The target is a response regulator transcription factor from Actinomycetes, possibly a single domain of it.

Target sequence: MVLDPEVAAALVQAPRATSGPLDSLTARETDVLRLMAEGRSNAAIADTLFLSGGTVEKHVTAVFTKLGLEATPNENRRVLAVLRFLAD

Starting binder sequence: SNELTSLEERLLDVILHMLDETLKENGLSKKKRKKVVKKVRKAVKKAAKAGKKIGKIQILMAIYDVFKNDPDVNGLFMKFLKVFRKMVEEVRSQ

Here is the predicted structure of the unmutated complex.
């Protein structure tokens, strides 16, 4: 695959944030969000982090709350959280 | 398209190529893939007219919005994100 260098830089560029919503996440919540971004189920996250399923669900809910993501019928909070992670 | 810079257009083209390949690998017809790609391109141009800077995240959001409203593709967004993330990591490692 051949990309011109300017496009390649744009693909890998991370936005700079001095204070963003991800800064409010605990280390454990950040770990959970990172694994969500890898496409892992809550069960797989629980196994990877050696947590109960209930604890992972609590962390997932906290991530959604801290990112200001509300449960709505037409929005997928998990996808939106992952997109927020990729923006950082 | 007079609202997109040359770089923004080229970035969009690369990401839409990855999208088209993902849809092809998941069995969508050529006609349907062209329709989806056209909808995404239109959504990105609309965002640019609204004054938004167009980078990879704005393009991904446009793709998400098209997918969530189209039953033929609404289950494929996370598969596309995996392809996109692998591409970014490959580029970053070079």
């Amino acid at each position: 695959m051949v990309l011109d260098p300017e496009v390649a830089a744009a693909l890998v560029q991370a936005p700079r944030a001095t204070s963003g919503p991800l800064d409010s996440l605990t280390a454990r919540e950040t770990d959970v969000l990172r694994l969500m971004a890898e496409g892992r189920s809550n069960a797989a996250i629980a196994d990877t982090l050696f947590l109960s399923g209930g604890t992972v669900e609590k962390h997932v809910t906290a991530v959604f709350t801290k990112l200001g993501l509300e449960a709505t019928p037409n929005e997928n909070r998990r996808v939106l959280a992952v997109l927020r992670f990729l923006a950082d | 398209s007079n609202e997109l810079t040359s770089l923004e257009e080229r970035l969009l083209d690369v990401i839409l190529h990855m999208l088209d390949e993902t849809l092809k690998e998941n069995g969508l017809s050529k006609k349907k893939r062209k329709k989806v790609v056209k909808k995404v391109r239109k959504a990105v141009k609309k965002a640019a007219k609204a004054g938004k800077k167009i980078g990879k995240i704005q393009i991904l959001m446009a793709i998400y919005d098209v997918f969530k409203n189209d039953p033929d593709v609404n289950g494929l967004f996370m598969k596309f994100l995996k392809v996109f993330r692998k591409m970014v990591e490959e580029v970053r490692s070079q």

All structures and binding outcomes here are computed predictions, not measurements.

What do the binder swaps V40I+I57L+M87V do to the starting design?

Result: Predicted binding is about the same, so the start remains the running best. On helix 3, L57 keeps target A87 and trades target L86 for L83. The shorter V87 loses target M1, and position 40 has no steady target contact either way.

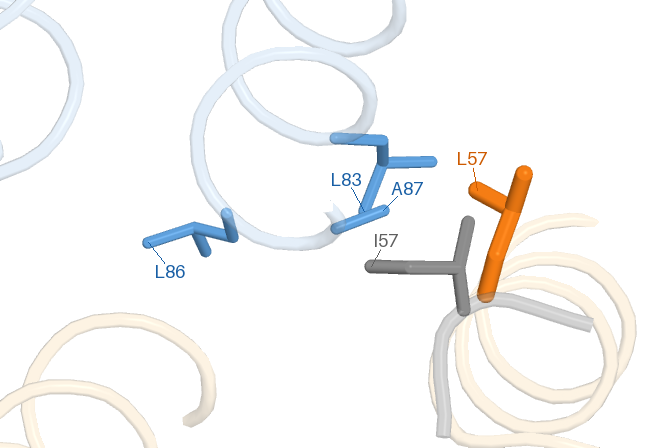
I57L beside target L83, L86 and A87, with the old side chain gray, the new one orange and target residues blue. Only one of the repeated predictions is pictured each time, with dashes for its possible hydrogen bonds; the discussion ignores those that don't recur across predictions.

How does the mutant K56F+I57Q fare?

Result: Predicted binding is weaker, and the model cannot place the mutant reliably. Phenylalanine cannot make K56's hydrogen bonds to the target backbone at L11 and Q13, and glutamine brings a polar group to nonpolar target L86 and A87. Either could be responsible.

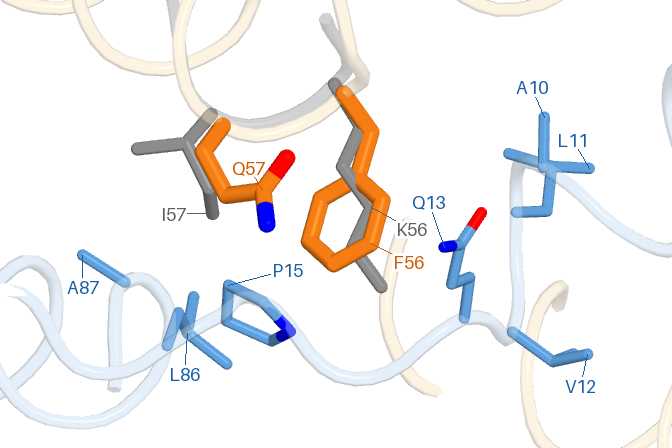
K56F+I57Q near target L11, Q13, L86 and A87.

What happens with H17Q+V91A?

Result: The calculation shows no real change. Q17 gains a contact with target M1. On helix 4, A91 keeps target A8 but lets go of V12, which binder R92 now rests against, perhaps compensating.

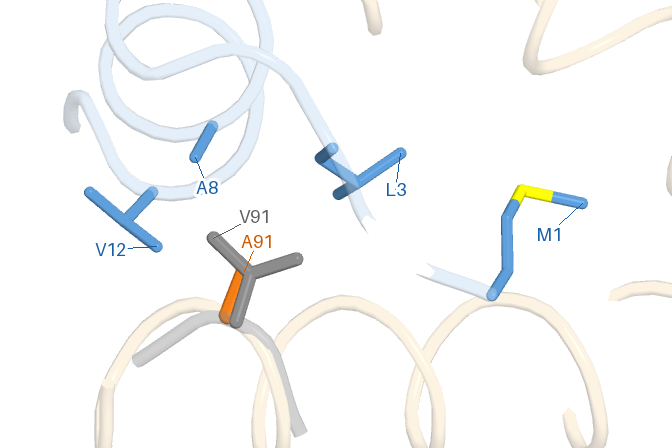
V91A with target M1, L3, A8 and V12.

How does A50K+K68E+M78E compare?

Result: The mutant is disfavored by the calculation, and its pose is uncertain. K68E turns a salt bridge with target E75 into a likely repulsion, while M78E puts a charge where methionine lay against target V79. A50 had no steady target contact.

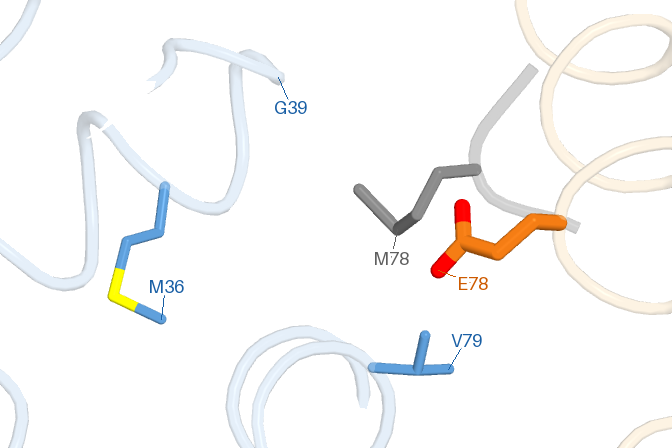
M78E near target M36, G39 and V79.

What does K56S do alone?

Result: This is a predicted loss, with no dependable pose. Serine is probably too short to lie along target L11 and reach the backbone at L11 and Q13, as lysine does.

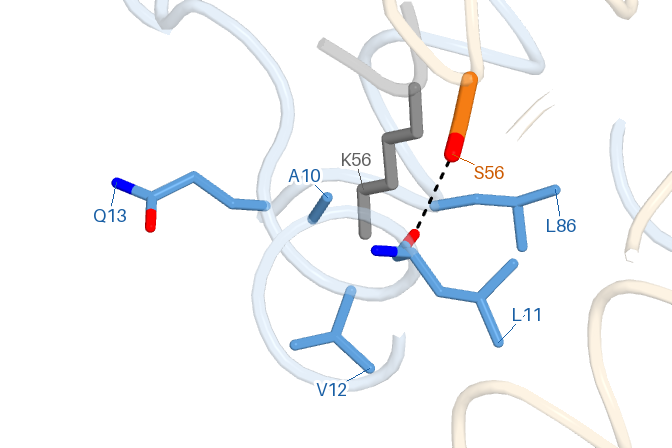
K56S near target L11, V12 and Q13.

What about L7M+I15L+F84M?

Result: Predicted binding is weaker, and the placement is unreliable. Binder L7 lay against target E6 and V7, and both I15 and F84 against target L11. All three swaps stay hydrophobic, suggesting that shape also matters here.

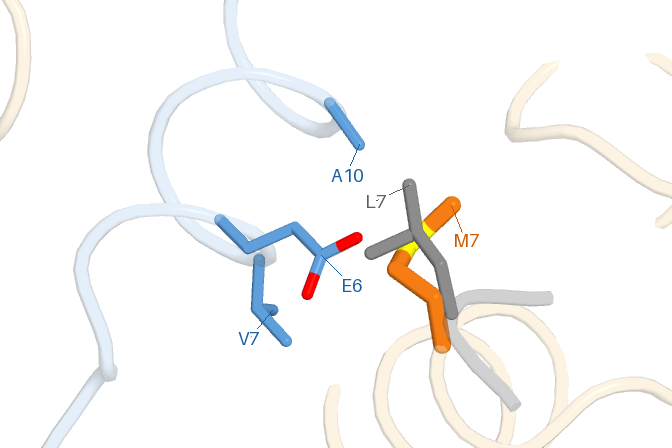
L7M beside target E6, V7 and A10.

What comes of I57L+M78F+M87V?

Result: A predicted gain makes this mutant the running best. L57 touches target L83, R84 and A87, and F78 extends from target V79 to G39, while V87 only grazes target M1. Binder K56 adds a hydrogen bond to the target backbone at A87, though Y64 loses its own to target E75 and N76. Since I57L and M87V changed little alongside V40I, the broad ring of F78 is the likeliest contributor, but it is not tested alone.

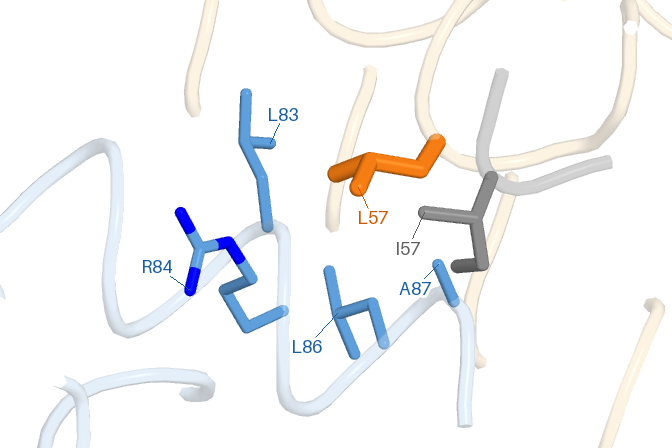
I57L among target L83, R84, L86 and A87.

How does the running best respond to L57E+L81Y+F84M?

Result: Predicted binding is much weaker, and no reliable pose emerges. E57 brings charge to a largely nonpolar patch at target L83 and A87. Y81 adds bulk where leucine met target L83 and L86, and M84 removes a ring spanning target L11 and L86. Their effects cannot be separated.

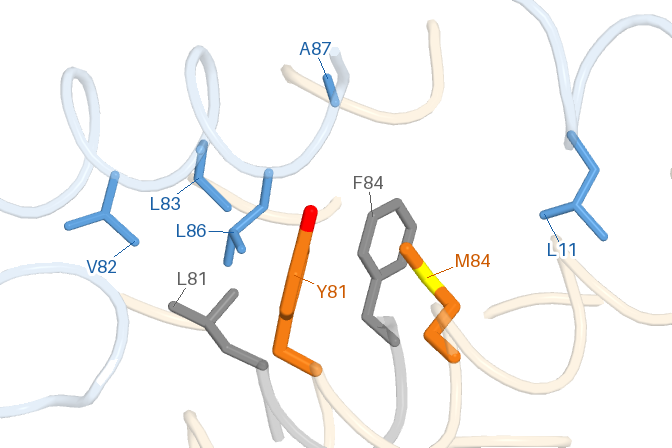
L81Y+F84M near target L11, L83 and L86.

What is the effect of I15V+K68T?

Result: The calculation strongly disfavors the pair and cannot settle on a pose. Valine shortens a side chain that reached target L11, and threonine replaces a lysine that only brushed target N74. Such modest contacts do not readily explain so large a loss.

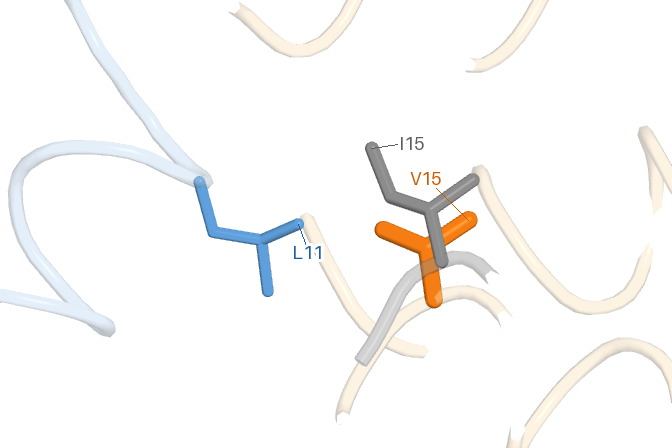
I15V beside target L11.

How does the single swap V14L fare?

Result: Predicted binding is weaker. On helix 1, L14 keeps target L3 and V7 and adds target L11, but binder L81 loses target L83. The larger side chain may nudge the binder out of its fit.

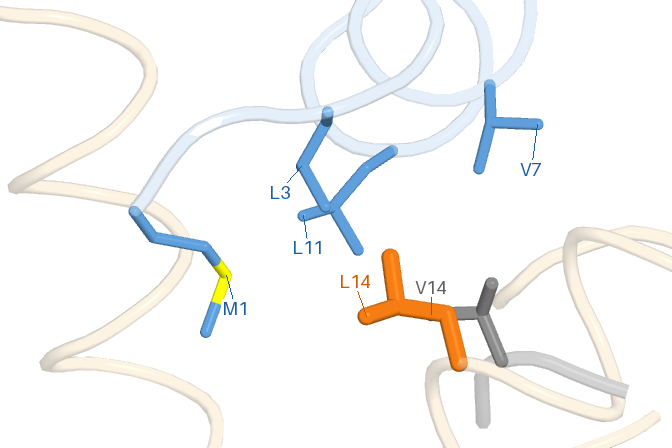
V14L with target M1, L3, V7 and L11.

What follows from L11Y+V91F?

Result: The predicted loss is large, and the pose is in doubt. Binder L11 sat against target A10 and L11, and V91 among target L3, A8, L11 and V12. Aromatic rings may crowd either site.

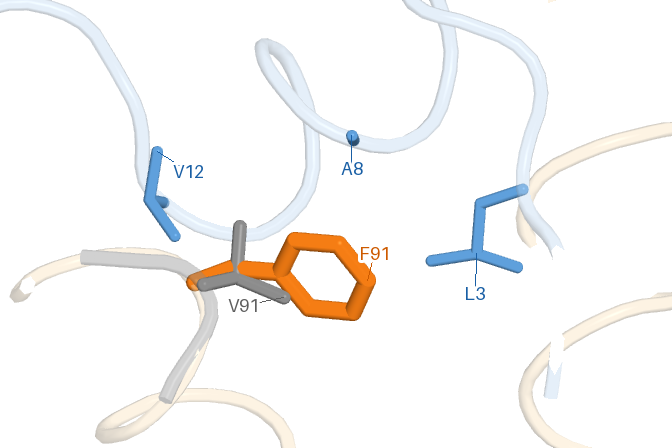
V91F near target L3, A8 and V12.

What does V88K do?

Result: Predicted binding is stronger, and K88 is carried into the new running best. Like valine, lysine touches target L11, but it also hydrogen-bonds to the target backbone at L86 and D88. Its hydrocarbon stem apparently preserves the nonpolar contact while its amine reaches carbonyls at the target's C-terminal end.

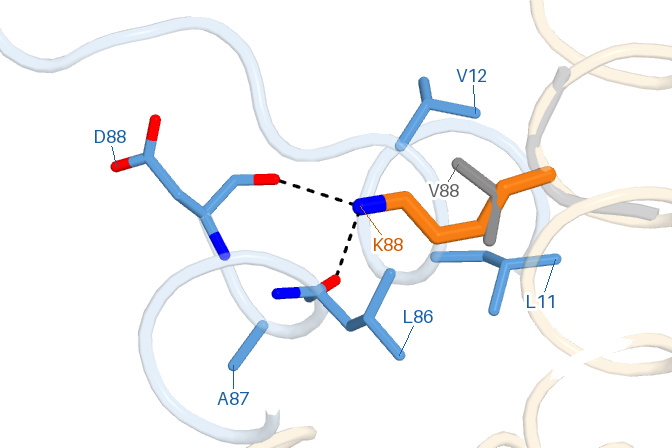
V88K with target L11, L86 and D88.

How does R10Y+H17L+V91Y compare?

Result: The calculation disfavors this mutant. Y10 keeps target V7 but gives up arginine's salt bridges to target D4 and E6, and L17 only skims target M1. Y91 hydrogen-bonds to the target backbone at M1 and L3 but loses target L11 and V12. The new bonds seem not to repay the losses.

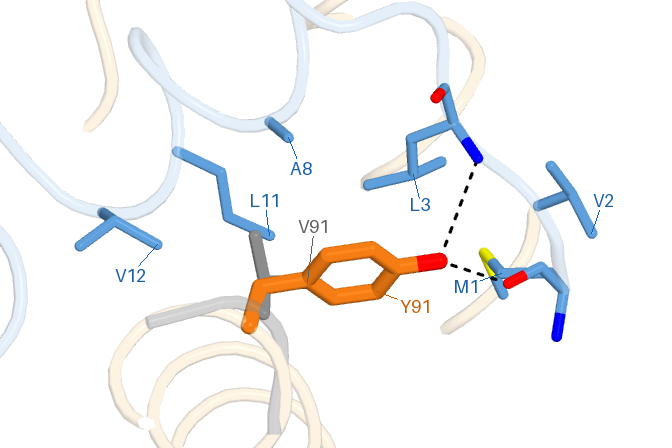
V91Y among target M1, L3, A8, L11 and V12.

What happens with Y64L?

Result: This is a predicted loss. L64 keeps target V79 and adds L83, so the contacts do not explain it. Leucine does lack the hydroxyl that could bond to target E75 and N76, but those bonds are already absent in the running best.

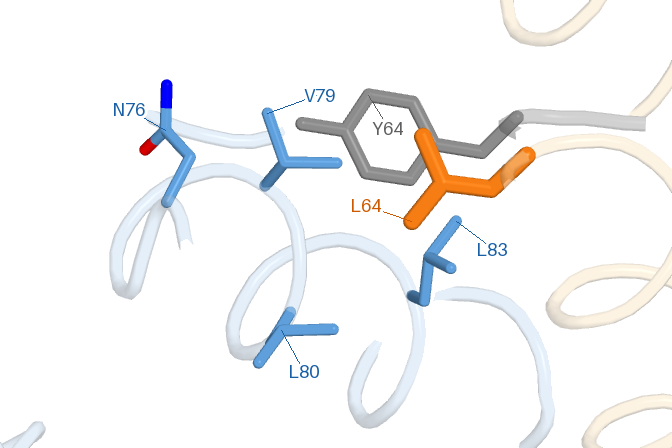
Y64L near target N76, V79, L80 and L83.

What about L11A+F84K+K88Y?

Result: Predicted binding is far weaker, with no trustworthy pose. All three original side chains touched target L11. Alanine shrinks that cover, K84 brings charge into it, and Y88 lacks the amine that bonded to the target backbone at L86 and D88.

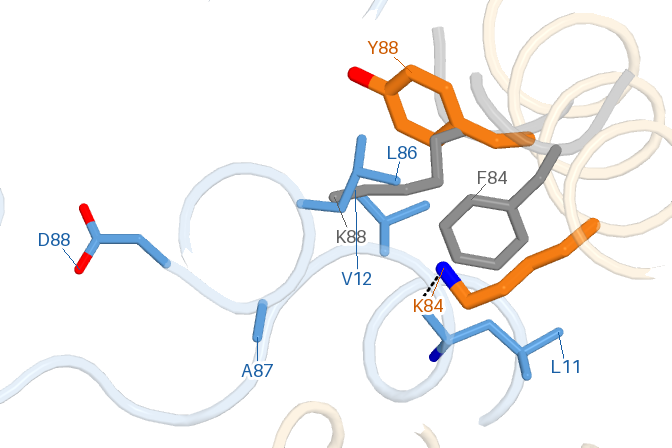
F84K+K88Y near target L11, L86 and D88.

How does L11I fare?

Result: Predicted binding is essentially unchanged, and leucine stays. I11 keeps target A10 but loses target L11, as do binder M18, F84 and K88. Binder I15 picks up target L11 and K56 bonds to the target backbone at A10, which may offset this.

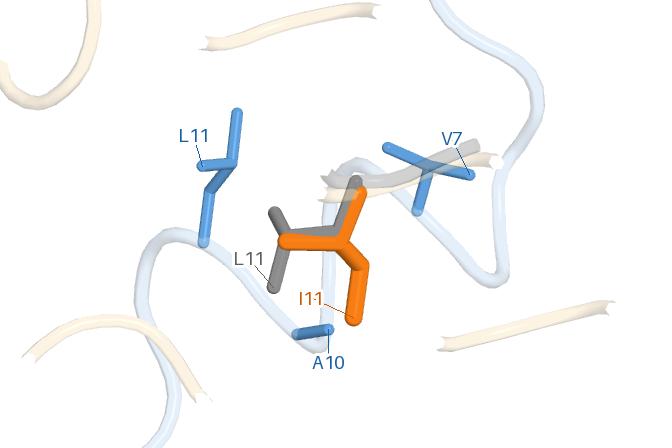
L11I beside target V7, A10 and L11.

What is the effect of V91D?

Result: The swap is heavily disfavored by the calculation. Valine nestled among target L3, A8, L11 and V12, whereas aspartate holds no steady contact. Binder L7 also loses target E6 and V7, and R10 its salt bridge to target D4. The nonpolar patch probably rejects the charge, shifting the binder.

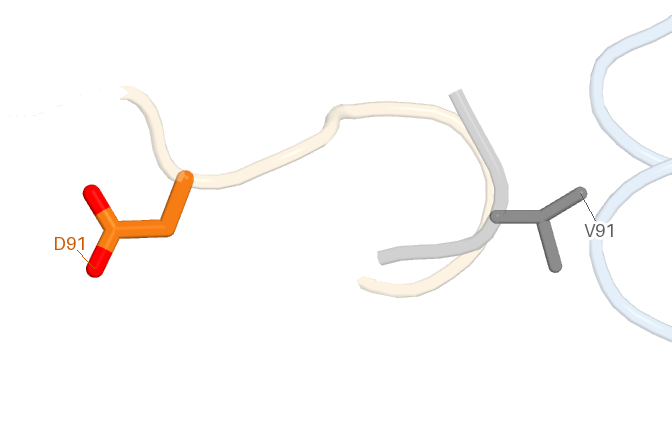
V91D, with the old binder superimposed on the mutant's pose.

What comes of Y64N+F77P+R85G?

Result: The predicted loss is large, and the placement is uncertain. The swaps remove side chains that met target V79 (Y64), L83 (F77), and E38 and L86 (R85). Proline and glycine may also destabilize helix 4.

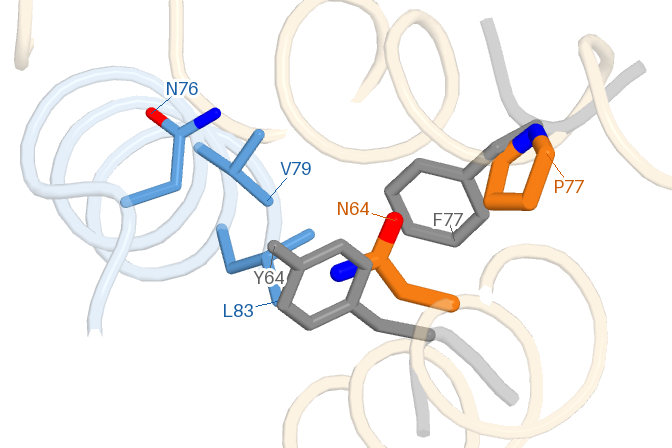
Y64N+F77P near target N76, V79 and L83, with the mutant superimposed on the earlier design's pose.

How does A62S+F77L compare?

Result: The calculation favors this mutant, which becomes the running best. L77 meets target V79 where phenylalanine met L83, and position 62 has no steady target contact before or after. Binder Y64 regains its hydrogen bonds to target E75 and the N76 backbone and touches L80. The smaller leucine may let it settle, though neither swap is tested alone.

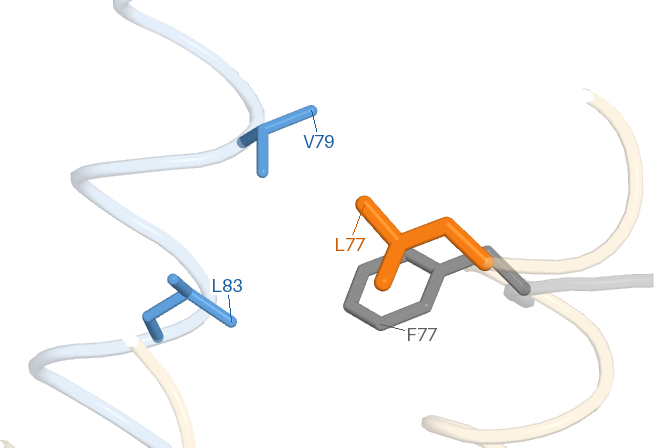
F77L beside target V79 and L83.

The overall best carries I57L+A62S+F77L+M78F+M87V+V88K. Its predicted binding is much stronger than the start's, and its interface is modelled with confidence.

Final binder sequence: SNELTSLEERLLDVILHMLDETLKENGLSKKKRKKVVKKVRKAVKKAAKAGKKIGKLQILMSIYDVFKNDPDVNGLLFKFLKVFRKVKEEVRSQ

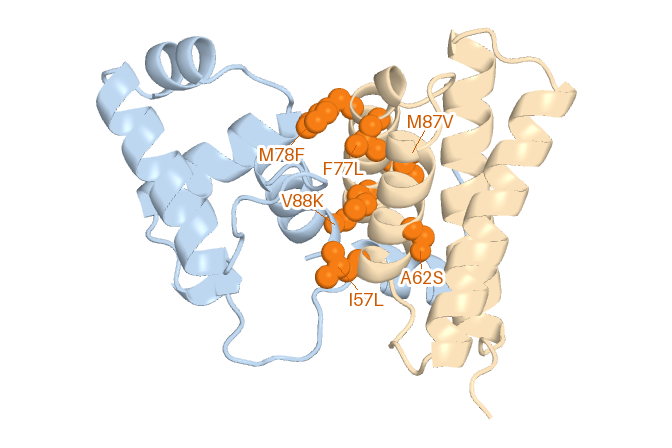
The final complex, with the target pale blue, the binder pale orange and the changed side chains as orange spheres.

The predictions favor hydrophobic side chains of fitting size over two target regions. Binder L7, L11, V14, M18, F84 and V91 cover the N-terminal stretch around target V7, L11 and V12. Binder L57, L60, M61, Y64, L77, F78 and L81 cover the helix from target V79 to A87. Isoleucine appears tolerated at binder position 11, and alanine at 91.

Around these patches, the predictions favor lysines at binder positions 56 and 88, long enough to reach the target backbone, and tyrosine over leucine at 64. The best design also pairs R10 with target D4 and E6, and K68 with target E75, though neither is tested alone.

The clearest things to avoid are a short side chain at binder position 56, extra bulk at 14 and a negative charge at 91. Combined swaps also argue, less firmly, against charges at 57, 78 and 84, aromatic rings at 11 and 91, and helix breakers in helix 4.